# A nanobody against Christensenella L-rhamnose mutarotase

Target, L-rhamnose mutarotase from Christensenella (possibly one domain): MQRVFMKMQVKPGGEKEYVRRHALLMNREADGNATPEELELCRETWRVHKEAGIRNYSIFMIGTALYAYFEAEDYQKTLDIITKSEAGQRWQSYMDGFLVQEDGVPVMEVCVEPVFFME

Starting nanobody (VHH): QVKLEESGGGLVQAGRSLRLSCAASEHLPSFYKMGWFRQAPGKERESVAVINWYDGKTSYADSVKGRFTISRDNAKKTLYLQMNSLKPEDTAVYYCAAFVGWLGPRRSWGQGTQVTVSS

A model of the two together, with the target as the first chain:
């Protein structure tokens, strides 16, 4: 079991929309403004993440900083499955504009070796 | 192993045009984004143009907007850069880059192709 931690950053002003779109993934529509296309994308994205073996996935926001945690048996294989899927590519494109980027890609830091954990 | 091969560089007079190509190896997986970057002598590498492989959305450096056009051929897995109205300031080594998935910094770079614009 690999424990994966990622740090990203939402663009200033995009915080509420970032939260809203992830609420759609959790099937927690807040205001009924989601389009049928957004709802279908969210359902398919959820399905692909589960099928790829993502477990205990949490995202936290402090200011504009995003801190994500998930578990997977083989996170590289899990990411490859998601990245190659149509839903994964649509979700990446859908969220791309809300993330701080360098050279056209989201800035992110990835760590796969926790200093401490307790079962 | 992923391999990118640039071609189309050379020496050209200011005001003229060049078209760069970047062919991916037979083992290149699905892309998140591809792009062109450049590095002039004594300067840091900078983004020139990026295309989202899924939806075709493009972005350009301000210095090349209206003059350069990034495009792709999905069937051939080939990236293009049409460079019109070339200026001496465009002189640089141009690099093709492929970014596979947003959840891991899997970046592949070509070896670069020299573009030299004479006044």
């Amino acid at each position: 079991m690999q424990r994966v931690f990622m740090k990203m950053q939402v663009k200033p002003g995009g915080e509420k929309e970032y939260v809203r779109r992830h609420a759609l993934l959790m099937n927690r529509e807040a205001d009924g403004n989601a389009t049928p296309e957004e709802l279908e994308l969210c359902r398919e994205t959820w399905r692909v993440h589960k099928e790829a073996g993502i477990r205990n996935y949490s995202i936290f926001m402090i200011g504009t900083a995003l801190y994500a945690y998930f578990e997977a048996e083989d996170y590289q294989k899990t990411l490859d499955i998601i990245t190659k899927s149509e839903a994964g590519q649509r979700w990446q494109s859908y969220m791309d504009g809300f993330l701080v980027q360098e050279d056209g890609v989201p800035v992110m830091e990835v760590c796969v070796e926790p200093v401490f954990f307790m079962e | 192993q992923v391999k990118l091969e640039e071609s189309g560089g050379g020496l050209v007079q200011a005001g003229r045009s060049l078209r760069l190509s970047c062919a991916a190896s037979e083992h290149l997986p699905s892309f998140y984004k591809m792009g062109w970057f450049r590095q002039a002598p004594g300067k840091e590498r900078e983004s020139v143009a990026v295309i989202n492989w899924y939806d075709g959305k493009t972005s350009y450096a301000d210095s090349v907007k209206g003059r350069f056009t990034i495009s792709r051929d999905n069937a051939k897995k080939t990236l293009y850069l049409q460079m019109n109205s070339l200026k001496p300031e465009d002189t640089a080594v141009y690099y093709c880059a492929a970014f596979v998935g947003w959840l891991g910094p899997r970046r592949s770079w070509g070896q670069g192709t020299q573009v030299t614009v004479s006044s």

Numbering is sequential along each chain, with no antibody scheme applied. All structures and outcomes here come from computation, and none is measured at the bench.

The site spans a helical surface, including target Leu79, Asp80 and Gln89 through Asp96, and a neighbouring loop around target Asp103. Nanobody Tyr32 and Lys33 in CDR1 meet target Asp96, while Tyr54 and Asp55 in CDR2 meet target Ser93. From CDR3, Trp102 lies against target Gln92, Leu103 touches target Leu79, and Arg106 pairs with target Asp80. Every mutation is in the nanobody, and each mutant is built on and compared with the running best, initially the starting design.

## The CDR loops across the site

The first mutant combines Asp55Ile in CDR2 with Gly101Ala, Arg106Asn and Arg107Lys in CDR3, and comes out behind in the prediction. The pose shifts. Ile55 trades a hydrogen bond to target Ser93 for packing on target Gln89, and neutral Asn106 loses the salt bridge to target Asp80. Lys107 gains salt bridges to target Glu102 and Asp103, but the combination is dropped.

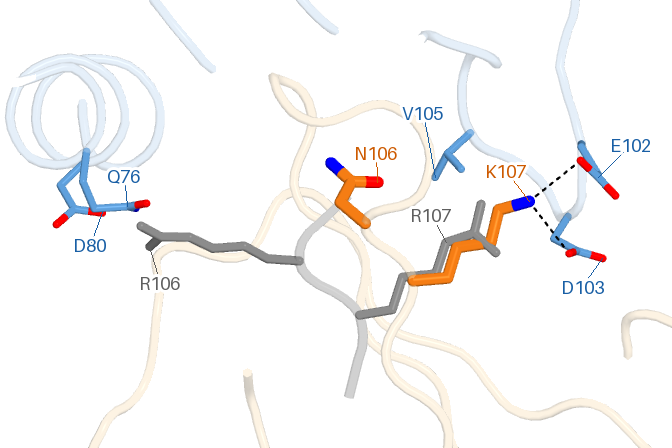
Arg107Lys and Arg106Asn near target Asp80, Glu102 and Asp103, with old side chains gray, new ones orange and target residues blue. Throughout, dashed lines are the polar contacts of just the one model drawn; the text counts only contacts that most of the models share.

Tyr32Phe, Tyr54Leu, Asp55Ile and Phe99Tyr together also land behind, again with a shifted pose. Lacking a hydroxyl, Phe32 loses the hydrogen bond to target Asp96 and packs only on target Gln92. Leu54 leaves target Arg90 and Ser93, and Ile55 cannot hydrogen-bond through its side chain. Tyr99 adds a bond to the backbone of target Asp103, which perhaps falls short of repaying the losses along the helix.

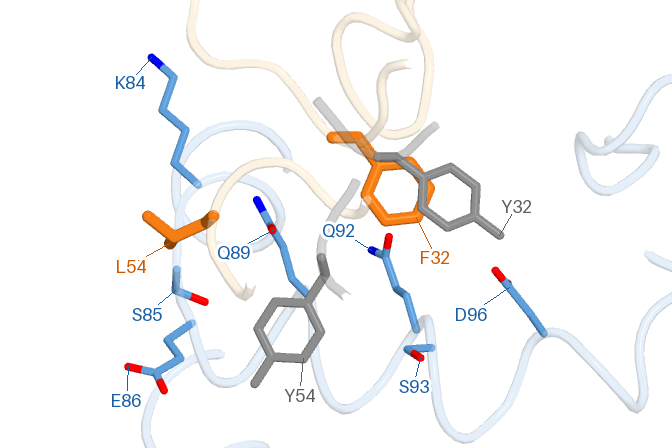
Tyr32Phe and Tyr54Leu beside target Gln89, Gln92, Ser93 and Asp96.

Trp53Gly, in CDR2, comes out about level. Neither residue holds a lasting contact with the target, although neighbouring Tyr54 gains packing on target Glu86 and a hydrogen bond to target Arg90. The large ring seems dispensable here, and the starting design remains the running best.

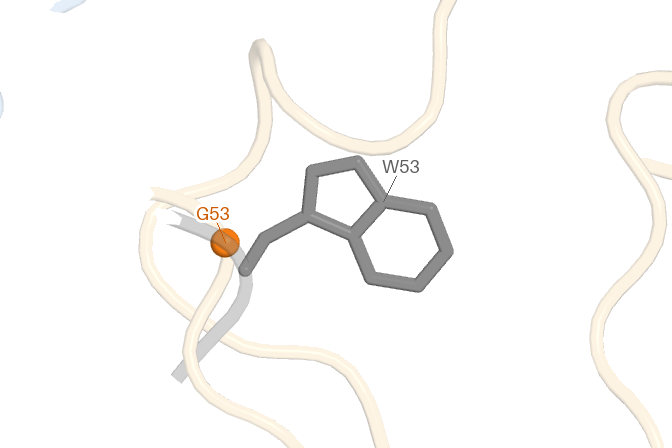
Trp53Gly, with no target residue near enough to draw.

With Tyr32Asp, Val50Thr, Gly104Ala and Arg106Lys, the prediction falls far behind. The complex has no reliable placement, so only the old contacts offer clues. Asp32 replaces a ring that packed on target Gln92, Asp96 and Pro106 with a carboxylate that might repel target Asp96. The other mutations could contribute too.

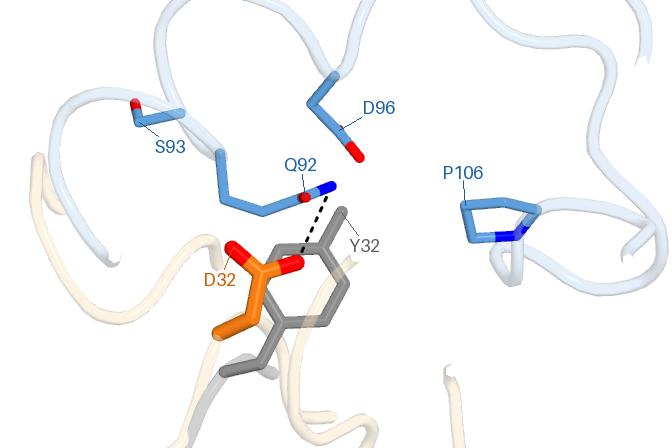
Tyr32Asp with target Gln92, Ser93, Asp96 and Pro106.

Lys33Asn, Phe99Trp, Leu103Val and Arg106Pro put the next mutant far behind, with its position on the target uncertain. It removes the positive charges that paired with target Asp96 and Asp80, enlarges the ring beside target Val105 and shortens the side chain on target Leu79. These effects cannot be separated.

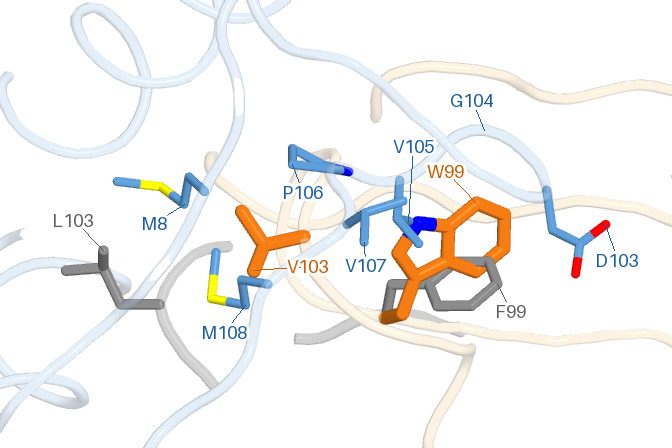
Leu103Val and Phe99Trp laid onto the earlier design's pose, with target Met8 and Asp103 through Met108.

A mutant carrying Pro29Tyr, Tyr32Lys, Gly101Asp and Leu103Thr likewise trails by a wide margin and finds no dependable pose. It gives up the Tyr32 ring and puts a small polar residue where Leu103 met target Leu79. Replacing a proline and a glycine may also alter the shapes of CDR1 and CDR3.

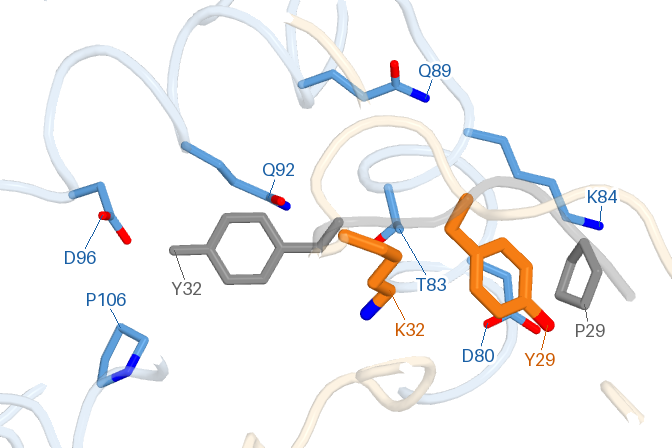
Tyr32Lys and Pro29Tyr laid onto the earlier design's pose, with target Thr83, Gln89, Gln92 and Asp96.

## Contacts from target Asp80 to Asp96

Arg106Glu alone leaves the prediction essentially unchanged. The salt bridge to target Asp80 disappears, and Glu106 finds no stable partner. Elsewhere, nanobody Ser30 gains a hydrogen bond to target Gln89, and the Leu103 backbone gains one to target Tyr75. These may compensate for the charge reversal, which is not carried forward.

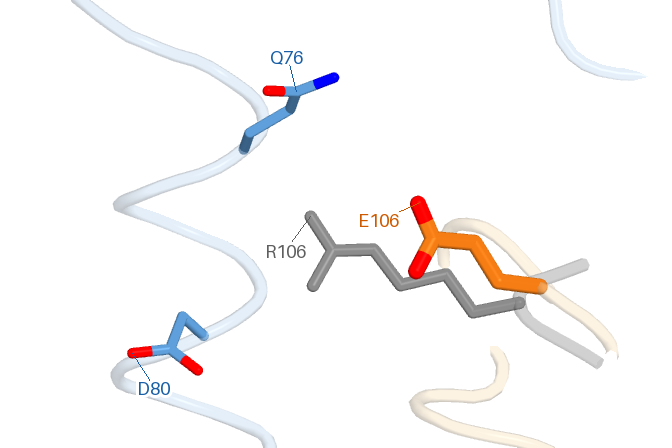
Arg106Glu near target Gln76 and Asp80.

Tyr54Val comes out behind. Valine still packs on target Gln89 and Ser93 but no longer reaches target Arg90. Despite new CDR3 contacts, the smaller side chain seems a poorer cover for this stretch of helix than the aromatic ring.

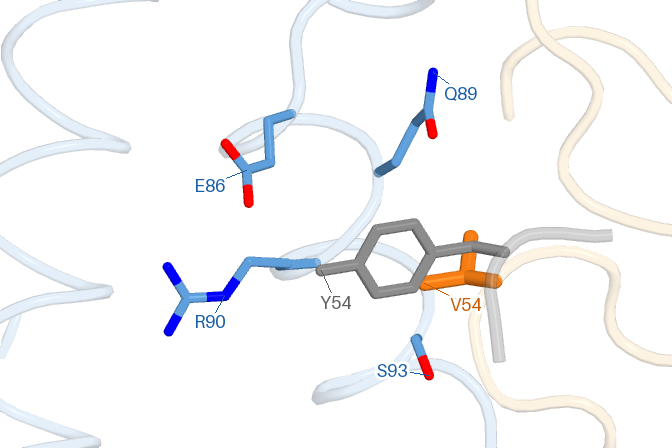
Tyr54Val against target Glu86, Gln89, Arg90 and Ser93.

The combination of Tyr54Trp, Asp55Asn, Trp102Leu and Leu103Ile finishes far behind, without a trustworthy pose. CDR2 gets a bulkier ring, while CDR3 loses the ring that rested on target Gln92 and Leu99 and changes its branching beside target Leu79. A poorer fit in either loop could be responsible.

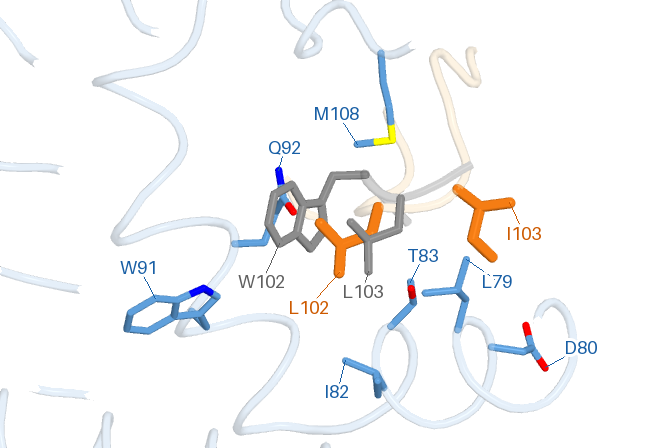
Trp102Leu and Leu103Ile with target Leu79, Ile82, Trp91 and Gln92.

Lys33Leu by itself sends the prediction far behind and leaves the pose unresolved. Lysine made a salt bridge to target Asp96 and hydrogen bonds to target Gln101 and the backbone of target Gly104. Leucine can make none of these, suggesting that the amino group helps locate the nanobody between helix and loop.

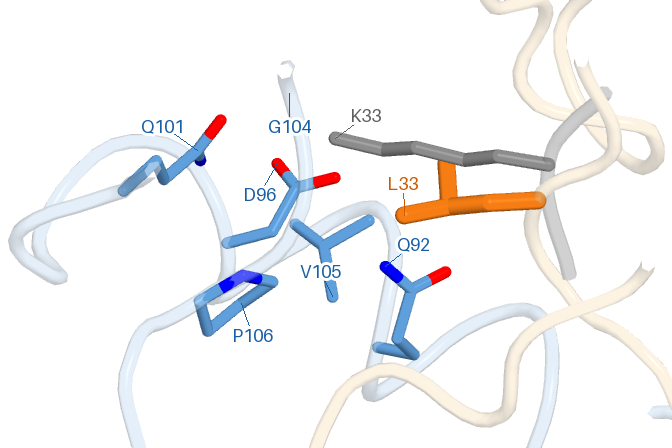
Lys33Leu with target Asp96, Gln101 and Gly104.

For Tyr54Glu, the result is far behind as well, with no well-defined complex. The ring that covered target Gln89, Arg90 and Ser93 becomes a flexible acid. Pairing with target Arg90 might seem possible, but lost packing and the nearby negative charge of target Glu86 may matter more.

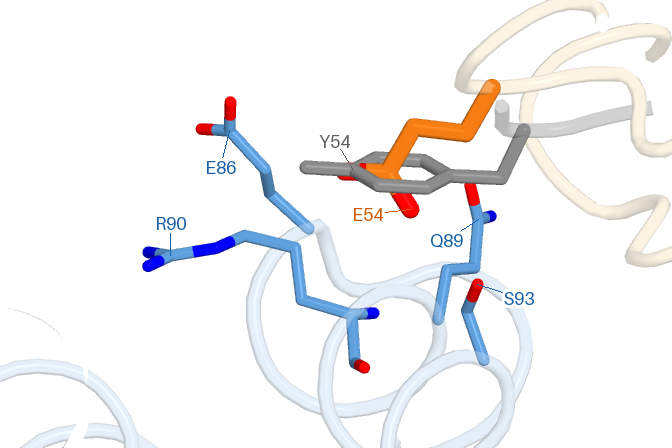
Tyr54Glu among target Glu86, Gln89, Arg90 and Ser93.

## The helical face and the patch around target Trp91

Ser30Asp, Asn52Arg, Val100Asn and Trp102Tyr together come out ahead in the prediction and become the running best. Tyr102 keeps the contact with target Gln92, adds packing on target His49, Ile82 and Trp91, and hydrogen-bonds to that histidine. A narrower ring with a polar tip plausibly suits this partly hydrophobic patch. Arg52 packs on target Ser93 and pairs with target Asp96, while Asp30 and Asn100 settle against target Lys84 and Thr83, respectively. Nanobody Leu103 also reaches target Phe70, though Tyr32 loses its bond to target Asp96. No single mutation can take the credit.

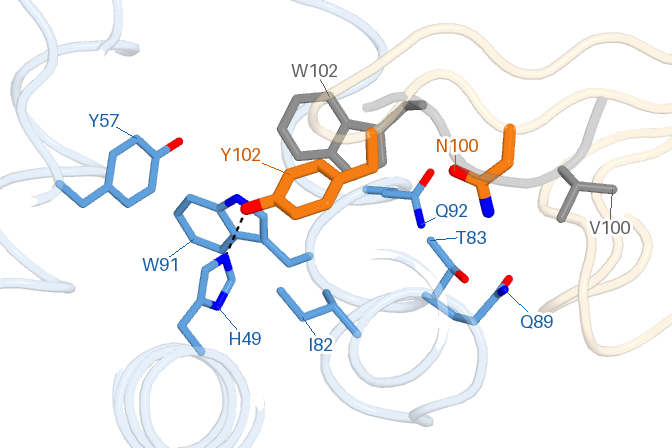
Trp102Tyr and Val100Asn with target His49, Ile82, Thr83, Trp91 and Gln92.

Trp53Gly, tried on this new background, moves far ahead and is carried forward. Gly53 only grazes target Gln89, but the backbones of nanobody Pro29 and Phe31 now hydrogen-bond to that glutamine, and Tyr32 packs on it. Removing the bulky ring may let CDR1 settle onto the helix. The gain comes despite losing the Arg52 salt bridge to target Asp96 and the Lys33 bond to target Gln101. Since the same mutation was neutral earlier, its value appears to depend on the surrounding residues.

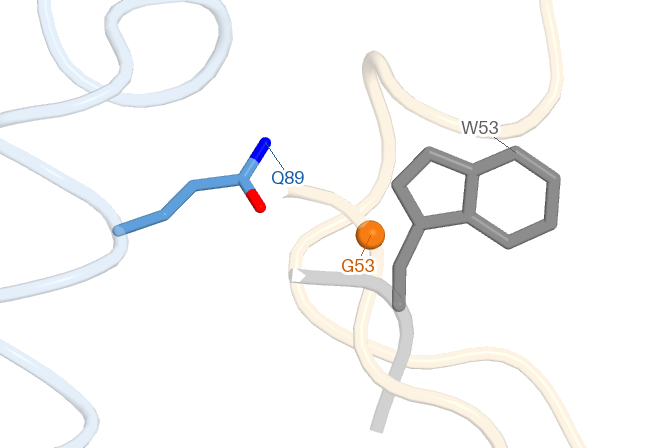
Trp53Gly beside target Gln89.

Arg106Gln drops far behind the running best. Uncharged glutamine only brushes target Gln76, Leu79 and Asp80, and the salt bridge is gone. CDR1 loosens too: Asp30 no longer packs on target Lys84, nor Tyr32 on target Gln89 and Ser93. Glutamate was tolerated here in the starting design, so the bridge may matter specifically in the present arrangement.

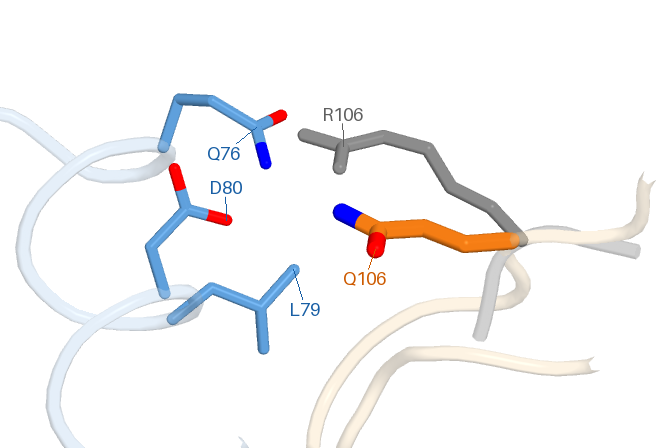
Arg106Gln near target Gln76, Leu79 and Asp80.

Asp30Ser, Arg52Ala, Asn100Thr and Tyr102Leu leave the mutant far behind in the prediction. Ser30 and Ala52 lose hold of target Lys84 and Ser93, respectively, and Thr100 packs on target Thr83 without the earlier backbone hydrogen bond. Leu102 still touches target Ile82 and Trp91 but loses target His49 and Gln92. Hydrophobic contact alone may be insufficient there, although the other losses cloud that reading.

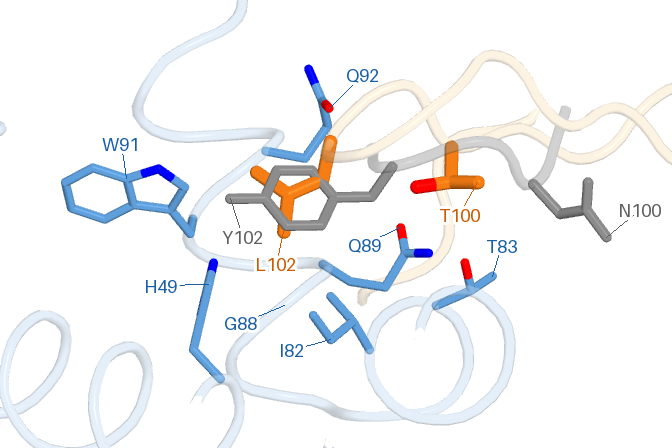
Tyr102Leu and Asn100Thr with target His49, Ile82, Thr83 and Trp91.

## CDR1 at target Gln89 and the CDR3 contacts

Pro29Ser, Phe31Pro and Met34Ile in CDR1, with Phe99Leu in CDR3, come out ahead and form the new running best. The mutated positions keep their partners: Ser29 and Pro31 bond through their backbones to target Gln89, Leu99 packs on target Asp103 and Val105, and Ile34 stays clear of the target. Elsewhere, Tyr32 regains packing on target Asp96, Leu103 reaches target Tyr57 and Arg106 packs on target Leu79, while Lys33 loses its salt bridge. The benefit may come from loop shape, but the contacts do not single out a cause.

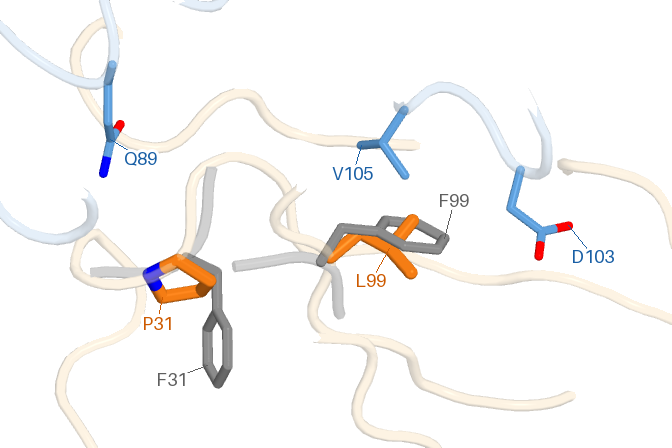
Phe99Leu and Phe31Pro with target Gln89, Asp103 and Val105.

With Tyr32Phe, Tyr102Leu, Leu103Val and Arg106Asp, the prediction ends up far behind. Phe32 retains most of its packing but loses hydrogen bonds to target Asp96 and the backbone of target Ser93. Leu102 touches only target Gln92. The shorter Val103 withdraws from target Met6, Tyr57, Phe70 and Ile82 to rest on target Leu79, and Asp106 cannot pair with target Asp80. Hydrophobic packing and polar contacts are lost together, and both probably contribute.

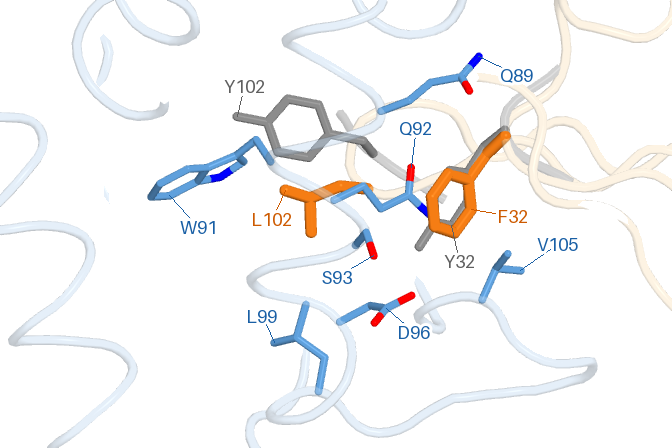
Tyr32Phe and Tyr102Leu with target Trp91, Gln92, Ser93 and Asp96.

Pro31Gly alone comes out far behind. Glycine only skims target Thr83, Gln89 and Gln92, and the backbone hydrogen bonds from positions 30 and 31 to target Gln89 vanish. Nanobody Arg107 also loses its salt bridge to target Asp103. Phenylalanine and proline both supported the bond at position 31, so glycine's extra flexibility may be what unsettles the loop.

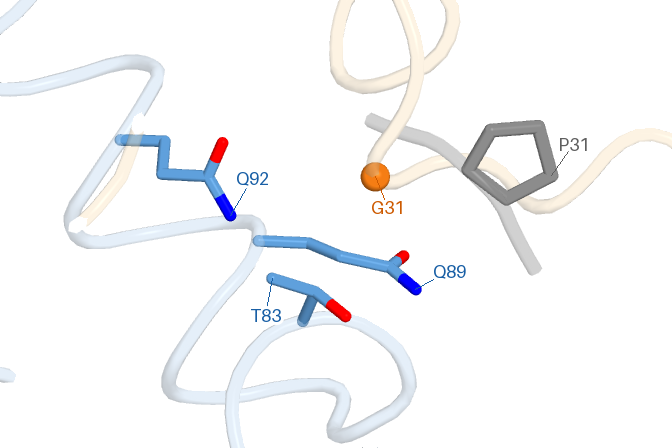
Pro31Gly near target Thr83, Gln89 and Gln92.

## What the target asks of a binder

The overall best design carries Pro29Ser, Ser30Asp, Phe31Pro, Met34Ile, Asn52Arg, Trp53Gly, Phe99Leu, Val100Asn and Trp102Tyr. It comes out far ahead of the start in the prediction, with a confidently modelled interface.

Its sequence: QVKLEESGGGLVQAGRSLRLSCAASEHLSDPYKIGWFRQAPGKERESVAVIRGYDGKTSYADSVKGRFTISRDNAKKTLYLQMNSLKPEDTAVYYCAALNGYLGPRRSWGQGTQVTVSS

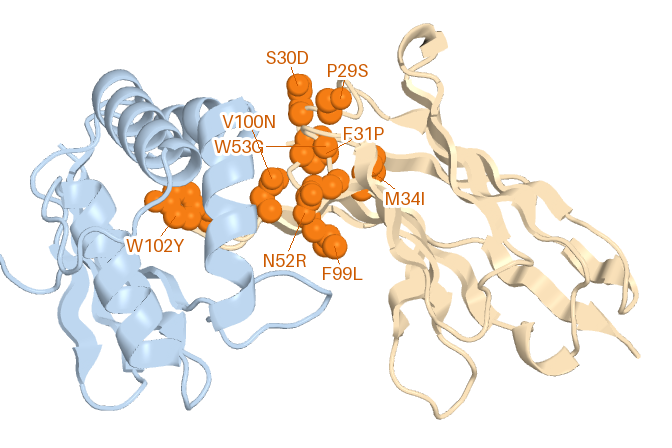
The whole final complex, target pale blue and nanobody pale orange, with side chains that differ from the start as orange spheres.

Along the helix, the predictions favor a CDR1 whose backbone at positions 29 to 31 can hydrogen-bond to target Gln89, with proline rather than glycine at 31 and, in this setting, glycine rather than tryptophan at 53. They favor tyrosine at 32, packing and hydrogen-bonding around target Ser93 and Asp96, and tyrosine at 54, covering target Glu86, Gln89, Arg90 and Ser93.

In CDR3, they favor Tyr102, with its ring on target Ile82 and Trp91 and a hydrogen bond to target His49, alongside a Leu103 long enough to reach target Met6, Tyr57 and Phe70. Support for these two residues, and for Tyr32, comes from combined mutations, so their individual contributions are uncertain.

Around the edges, the predictions favor basic side chains: Lys33 toward the backbone of target Gly104, Arg106 at target Asp80, and Arg107 and framework Arg45 at the acidic loop containing target Asp103. The clearest things to avoid, each seen in a single mutation, are leucine at 33, valine or glutamate at 54, glycine at 31 and, once the loops sit as they do in the later designs, glutamine at 106.